# Mutating a Nanobody Against a YgdI/YgdR Family Lipoprotein

Target, a YgdI/YgdR family lipoprotein from Periweissella: MLKKLLLIPLAATSGLLLAGCGSSTLDGSYKGHLNLIGTRSTETLEFNGHHVTALQNGAKTGETGTYVLNGKQVKLNIDNAHMTFNVTNHGNDLVVTDADGIKALAHGTPYLKIAGQ

Starting nanobody: QVQLVESGGGLVQPGGSLRLSCAASGFTFSIDGMAWFRQAPGKEREGVSWLNLGTGKTTYVDSVKDRFTISRHNANNTVYLQMNMLKPEDTAIYYCAALRARRRGGGLSITAYWGQGTQVTVSS

A model of the two together, with the target as the first chain:
């Protein structure tokens, strides 16, 4: 009785988790090159599961954020800073469509997937 | 001959309002955004508000959100900053900036063209 209940719920849970693999996620890291009013930097967005981390010149810039992938649109939130991208080039490019602050002028800027991911 | 001229600064009591204006002229190229920056004594120049001229989107730093409004009159190259509920901490030289965005080699480069600034002083 206990073995059957544990195996059935565990198998159902495992099957449910596998069925949940239909949730869209990004993996890997995408790099953008920025020169904002004379300040040059590289911004890397690291996607792992449903989380995203931003690094500026290799250093983490804040808390790990979240994102939603809906079709070919990514909406991310890191420390209440929002950015939106279109996924293009077979998943290798994130192209900015909207952002907060000075990056609101970043429409069309590509973040390119880092090779070997 | 790119030129930006700010006006509308002055002395105001805490809780008061000012409207800054920025007249931009002499551009032979597209300007992608307009912005207001400020510099308090002994501090670095900081961004306050941004306007995307293509989309009309506005954004603000948290410290001025709900108090300051950046706007543009459609018929001219004048940008405004309406500043309400002013605090002593808002005391600074306010600079208008025209922002040009270029997308080269897979990167973003933003260049600022600056006005000479207008003083805002919030004091009793």
């Amino acid at each position: 009785m206990l073995k059957k209940l544990l195996l059935i719920p565990l198998a159902a849970t495992s099957g449910l988790l596998l069925a949940g693999c239909g949730s869209s996620t990004l993996d890997g890291s995408y790099k953008g090159h920025l020169n904002l009013i004379g300040t040059r930097s590289t911004e890397t967005l690291e996607f792992n599961g449903h989380h995203v981390t931003a690094l500026q010149n290799g250093a983490k810039t804040g808390e790990t954020g979240t994102y939603v992938l809906n079709g070919k649109q990514v909406k991310l939130n890191i420390d209440n800073a929002h950015m939106t991208f279109n996924v293009t080039n077979h998943g290798n490019d994130l192209v900015v469509t909207d952002a907060d602050g000075i990056k609101a002028l970043a429409h069309g800027t590509p973040y390119l997937k880092i090779a070997g991911q | 001959q790119v030129q930006l001229v700010e006006s509308g600064g002055g002395l105001v009591q805490p809780g008061g309002s000012l409207r800054l204006s920025c007249a931009a002229s002499g551009f032979t190229f597209s300007i992608d955004g307009m912005a207001w920056f400020r510099q308090a004594p002994g501090k670095e120049r900081e961004g306050v508000s941004w306007l995307n001229l293509g989309t009309g989107k506005t954004t603000y730093v948290d410290s001025v959100k709900d108090r300051f409004t950046i706007s543009r009159h459609n018929a001219n190259n004048t940008v405004y900053l309406q500043m309400n509920m002013l605090k002593p901490e808002d005391t600074a030289i306010y600079y208008c900036a025209a922002l040009r965005a270029r997308r080269r080699g897979g990167g973003l480069s933003i260049t600022a063209y600056w006005g000479q600034g207008t003083q805002v002083t919030v004091s009793s």

Residue numbers counted along each chain as shown, not by an antibody numbering scheme. No structure or outcome here was measured: all were computed, and the effect of each mutation was inferred from how a structure prediction model scored the interface. Each mutant was compared with the parent, meaning the best design up to that point, and replaced it only if predicted to be better.

## The site

The target offered the nanobody two kinds of surface. One was greasy: Leu34, Leu36 and Ile37, with Ile102 and Leu105 from a helix. The other was polar, with Asp98 and Asp100 supplying negative charge.

In the starting design, CDR3 of the binder covered much of the greasy part. Its Leu108 and Ile110 paired backbone to backbone with the target strand at His33, Asn35 and Ile37, while their side chains packed against hydrophobic neighbors. Binder Leu99 rested on target Leu105. CDR2 worked the polar side: Lys57 formed salt bridges with Asp98 and Asp100, and Asn52 and Thr59 hydrogen-bonded to the target's backbone.

## K57V and R103L

This double mutant was strongly disfavored by the calculation, so the parent stayed. In the parent, Lys57 (CDR2) bridged to Asp98 and Asp100, and Arg103 (CDR3) hydrogen-bonded to the backbone of Leu105 and His107. Neither replacement was placed reliably. Valine has no charge to offer the two aspartates, which probably contributed, but the mutations were not separated.

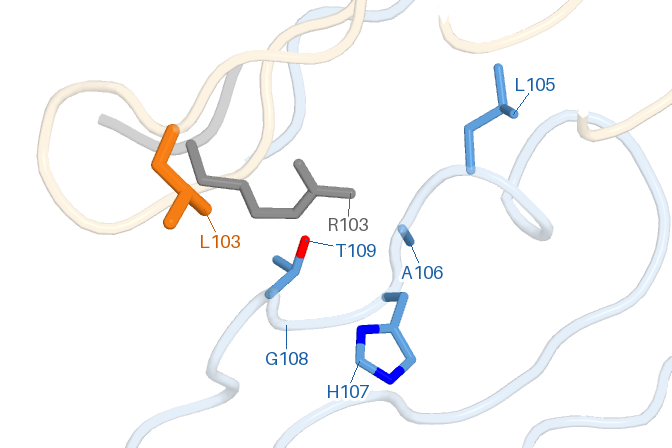
The R103L mutation laid onto the parent's pose, with the old side chain in gray, the new one in orange and target residues Leu105, Ala106, His107, Gly108 and Thr109 in blue. Dashes in these pictures mark polar contacts in a single prediction; a bond that most other predictions lack is treated as absent in the text.

## K57R and R103G

The pair was predicted to weaken binding, and the parent was kept. Arg57 retained every contact of Lys57, including both salt bridges. At position 103, however, glycine only grazed target Thr109 where arginine had held His107 and Gly108. The loss of that side chain is the likelier cause, though this mutant alone could not prove it.

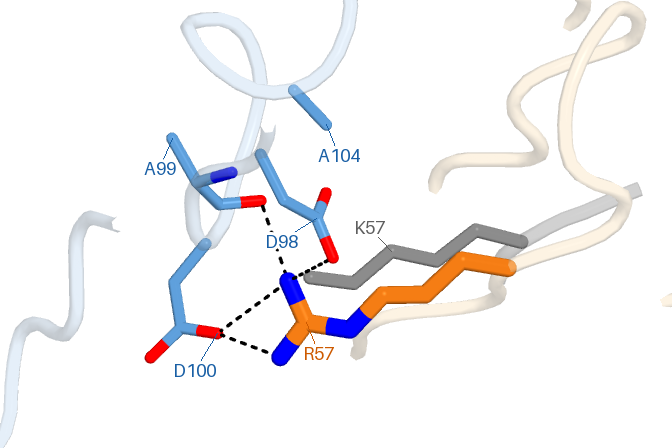
The K57R mutation beside target residues Asp98, Ala99, Asp100 and Ala104.

## N52K

This single mutation was predicted to strengthen binding, and the mutant became the parent. Lys52, in CDR2, did what Asn52 had done: it hydrogen-bonded to the backbone of target Ala104 and packed on Leu105. Elsewhere, Arg103 lost its packing on His107. The listed contacts therefore did not explain the gain.

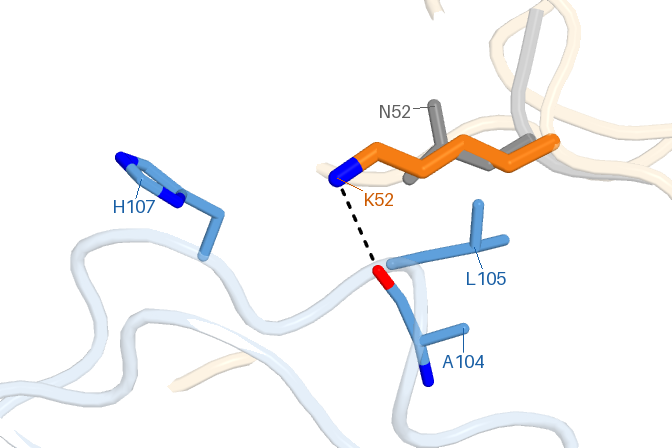
The N52K mutation beside target residues Ala104, Leu105 and His107.

## K52E and R100T

This mutant was far inferior by the score, and Lys52 stayed in the parent. Glu52 lost a dependable placement, and with it the contacts to Ala104 and Leu105. Arg100, in CDR3, had made no steady contact with the target to begin with. Swapping positive for negative charge at a site containing Asp98 and Asp100 may have hurt, although both mutations removed a positive charge.

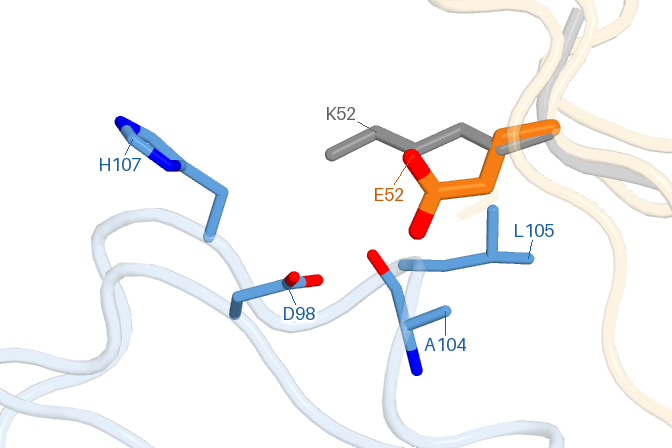
The K52E mutation laid onto the parent's pose, beside target residues Asp98, Ala104, Leu105 and His107.

## L99F, S109I and I110L

Together these CDR3 mutations were expected to reduce affinity greatly, and none was carried forward. In the parent, Leu99 packed on target Leu105, Ser109 touched Asn35 lightly, and Ile110 sat among Leu36, Ile102 and Leu105. None of the three new side chains settled into a trustworthy position. All were hydrophobic, so greasiness alone was evidently not enough; a poorer fit in shape is a reasonable guess.

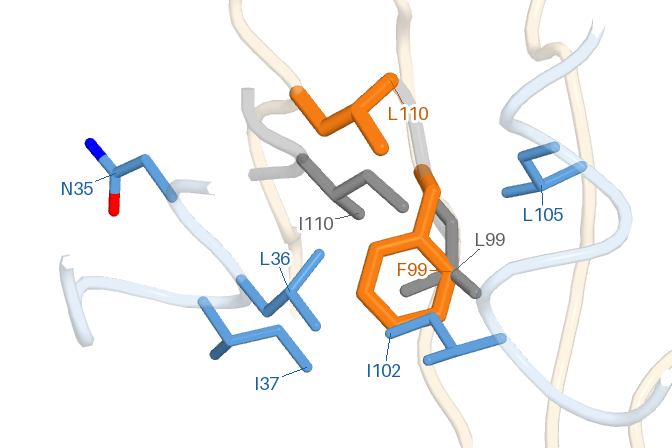
The L99F and I110L mutations laid onto the parent's pose, beside target residues Asn35, Leu36, Ile37, Ile102 and Leu105.

## L108N and I110W

The calculation strongly disfavored this mutant too, leaving the parent unchanged. Leu108 had packed on target Leu34, Ala106 and Thr109, next to the greasy contacts of Ile110. Neither Asn108 nor Trp110 could be placed with confidence. Polar asparagine suited a hydrophobic position poorly, and tryptophan was much bulkier than isoleucine; the data did not show which mattered more.

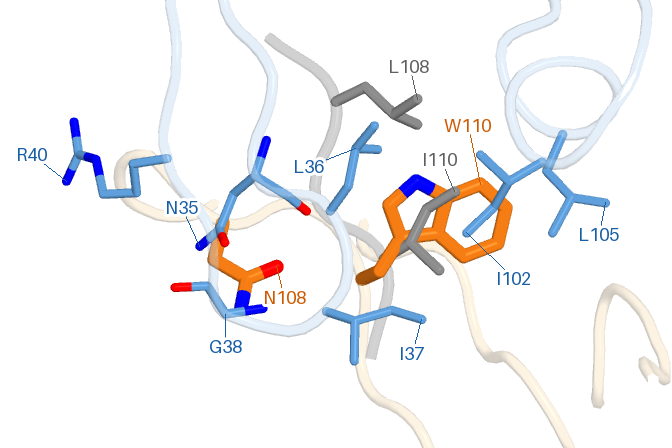
The L108N and I110W mutations laid onto the parent's pose, beside target residues Asn35, Leu36, Ile37, Gly38, Arg40, Ile102 and Leu105.

## R103L, G106N and G107T

This triple mutant was superior by the score and became the new parent. All three CDR3 positions had made only glancing contact in the old one. Now Leu103 packed on target Thr109 and Pro110, Asn106 on Pro110, and Thr107 on His33 and Leu34. The added side-chain contact plausibly helped, but the share of each mutation was unknown. R103L had also appeared in the poor K57V mutant, so its company clearly mattered.

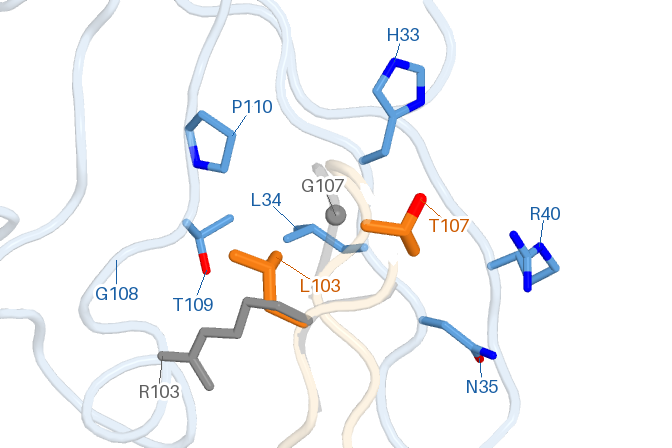
The R103L and G107T mutations beside target residues His33, Leu34, Asn35, Arg40, Gly108, Thr109 and Pro110.

## T107L, L108T and I110M

This combination was predicted to be very harmful, and the parent held its place. It altered three neighboring contacts at once: Thr107 on His33 and Leu34, Leu108 on Leu34, Ala106 and Thr109, and Ile110 on Leu36, Ile102 and Leu105. None of the replacements had a reliable position. Threonine was more polar than leucine at the greasy position 108, a likely but unproven part of the problem.

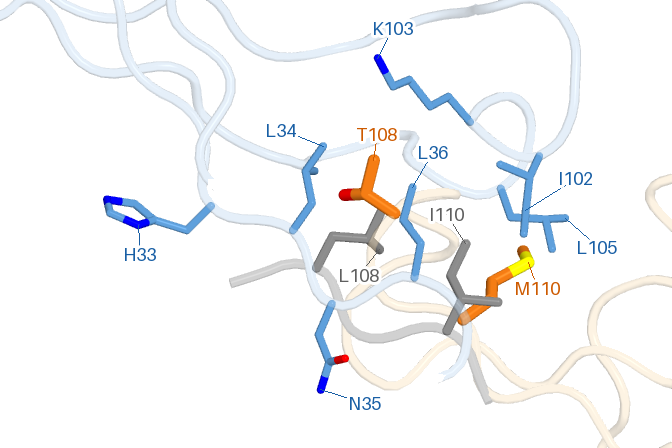
The L108T and I110M mutations laid onto the parent's pose, beside target residues His33, Leu34, Asn35, Leu36, Ile102, Lys103 and Leu105.

## L108I and S109T

The pair was favored by the calculation, and both mutations entered the parent. Ile108 reproduced the contacts of Leu108, including the backbone pairing with His33 and Asn35. Thr109 packed on target Asn35, which Ser109 had only brushed. Threonine's extra methyl group may account for that added contact. Against this, Leu103 lost its packing on Thr109 of the target.

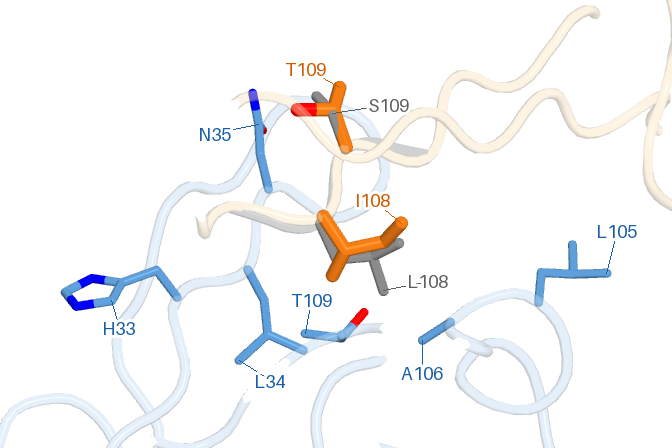
The L108I and S109T mutations, with the earlier binder laid onto the new pose, beside target residues His33, Leu34, Asn35, Leu105, Ala106 and Thr109.

## L99A and I108L

This mutant was expected to have much lower affinity, so the parent remained. Leu108 kept all the contacts of Ile108. Ala99, by contrast, scarcely reached target Leu105, and framework residue Phe37 lost its packing on Ile37. The contacts pointed to the smaller side chain at position 99 as the main weakness, without isolating it.

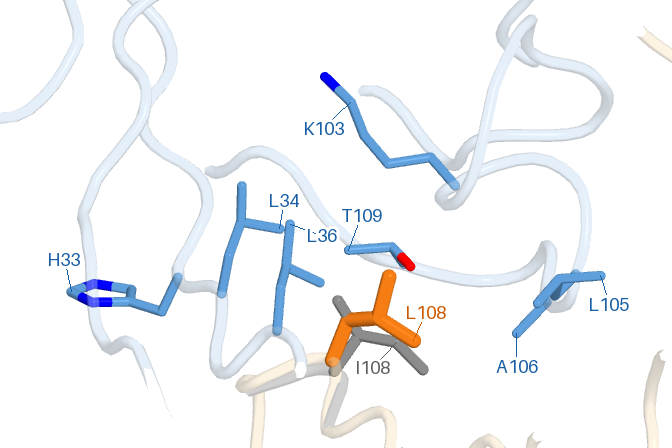
The I108L mutation beside target residues His33, Leu34, Leu36, Lys103, Leu105, Ala106 and Thr109.

## K57G, N106E and A112L

By the score, this mutant was far inferior, and the parent was retained. Lys57 had held a salt bridge with Asp98, Asn106 had packed on Pro110, and Ala112 had fitted against Ile37. All three replacements lacked a dependable placement. Glycine could not supply the lost positive charge, which probably contributed; the effects of Glu106 and the larger Leu112 could not be disentangled from it.

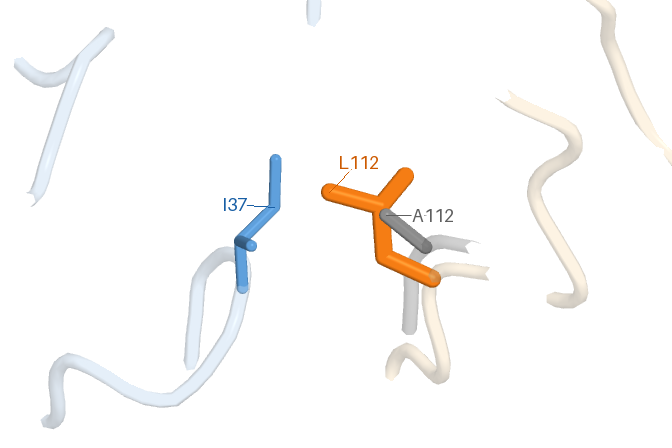
The A112L mutation laid onto the parent's pose, beside target residue Ile37.

## G33Y

This single CDR1 mutation was predicted to weaken binding severely, and Gly33 stayed. Tyr33 made contacts glycine could not: it packed on target Leu105 and hydrogen-bonded to the backbone of Ala104. But the whole pose shifted. Lys52 lost its own contacts with those two residues, and Thr59 lost its hydrogen bond to Gly101. The large ring probably claimed space that CDR2 needed.

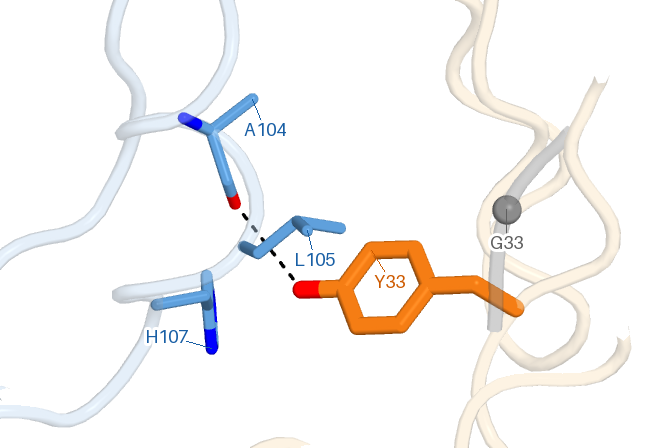
The G33Y mutation beside target residues Ala104, Leu105 and His107.

## G33S

A much smaller change at the same position was also strongly disfavored, and the parent stood. Ser33 packed on target Leu105, but Lys52 no longer did, and Thr59 again lost its hydrogen bond to the backbone of Gly101. Even a small side chain here seemed to compete with CDR2.

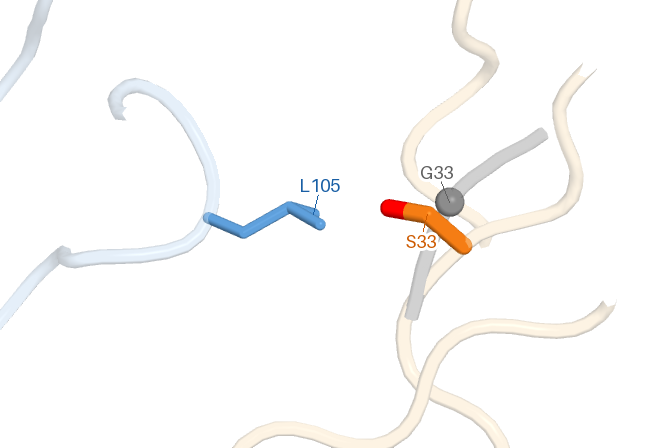
The G33S mutation beside target residue Leu105.

## K57R, T107G and I108L

The triple mutant was predicted to be harmful, and nothing was carried forward. Arg57 kept the salt bridge with Asp98 but lost the hydrogen bond to Ala99. Gly107 merely skimmed His33, having no side chain to pack on it or on Leu34. Leu108 matched the contacts of Ile108. Lys52 also lost its hydrogen bond to Ala104, so the harm could not be pinned on one mutation.

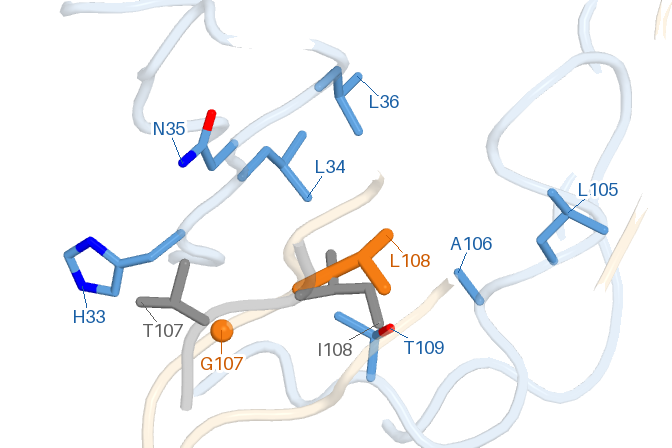
The T107G and I108L mutations beside target residues His33, Leu34, Asn35, Leu36, Leu105, Ala106 and Thr109.

## K57N and A101I

The calculation heavily disfavored this pair, and the parent was unchanged. Asn57 only skirted Asp98, and the salt bridge was gone, as expected for a neutral side chain. Ile101, in CDR3, still packed on target Leu105 as Ala101 had. Asn106 and Trp114 lost their packing on Pro110 and Ile37, however, so the bulkier Ile101 could not be cleared of blame.

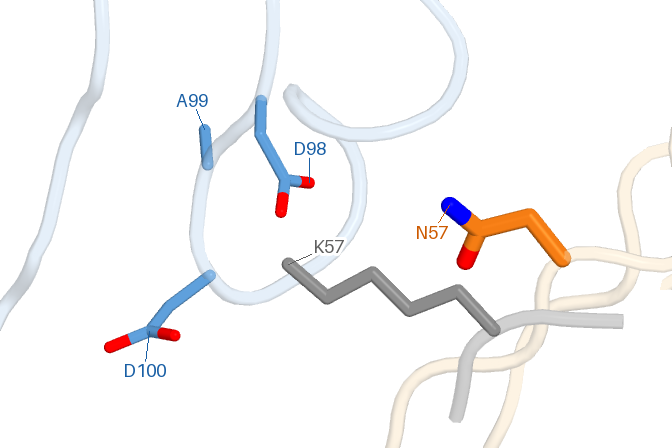
The K57N mutation beside target residues Asp98, Ala99 and Asp100.

## D32E and T107I

This mutant was expected to reduce affinity greatly, and the parent was kept. Glu32, in CDR1, brushed Leu105 just as Asp32 had. Ile107 held on to His33 but lost Leu34, while Thr59 lost its hydrogen bond to Gly101 and Trp114 its packing on Ile37. These losses fitted the direction of the result but did not fully explain its size.

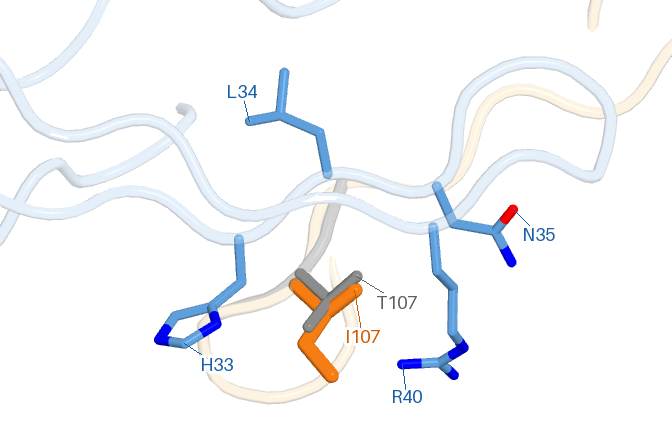
The T107I mutation beside target residues His33, Leu34, Asn35 and Arg40.

## The best design

The best design was the L108I and S109T mutant, which also carried N52K, R103L, G106N and G107T. It was predicted to bind far better than the starting nanobody, with a confidently modelled interface.

Final nanobody: QVQLVESGGGLVQPGGSLRLSCAASGFTFSIDGMAWFRQAPGKEREGVSWLKLGTGKTTYVDSVKDRFTISRHNANNTVYLQMNMLKPEDTAIYYCAALRARLRGNTITITAYWGQGTQVTVSS

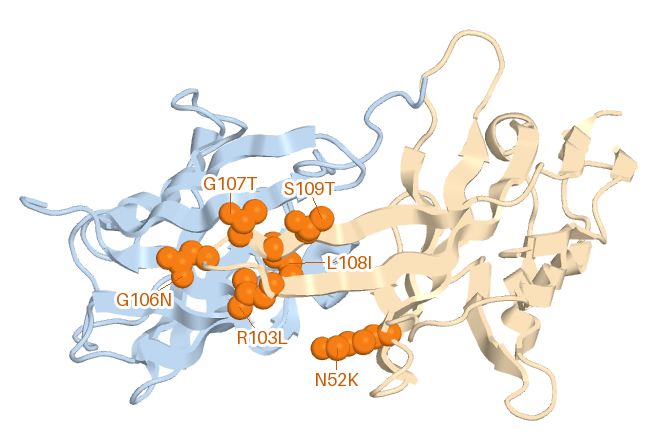
The whole final complex, with the target in pale blue, the binder in pale orange and the side chains that differ from the start as orange spheres.

## What this target wants from a binder

The predictions favored a hydrophobic CDR3 core. Position 110 carried isoleucine against Leu36, Ile102 and Leu105; leucine, tryptophan and methionine appeared there only in much poorer mutants, always with other mutations. Position 108 suited isoleucine or leucine by contact, whereas asparagine and threonine came in strongly disfavored combinations. Leucine at 99 covered Leu105, and neither phenylalanine nor alanine was shown to be a good substitute.

Around that core, modest side chains were favored as a group: leucine at 103, asparagine at 106, and threonine at 107 and 109. Small alanines at 101 and 112 were the safer choice, since larger replacements appeared only in poor company.

In CDR2, a positive charge at 57 faced Asp98. Valine, glycine and asparagine all gave it up in strongly disfavored mutants; arginine preserved the salt bridge, but never in a mutant that beat its parent. Lysine at 52 was favored on its own, while glutamate there was a poor bet.

The clearest warning concerned position 33, where two single mutations were tested. Glycine was strongly preferred, because side chains that gained contacts of their own cost CDR2 its contacts. A new contact, the predictions suggested, was worth having only if the rest of the interface stayed in place.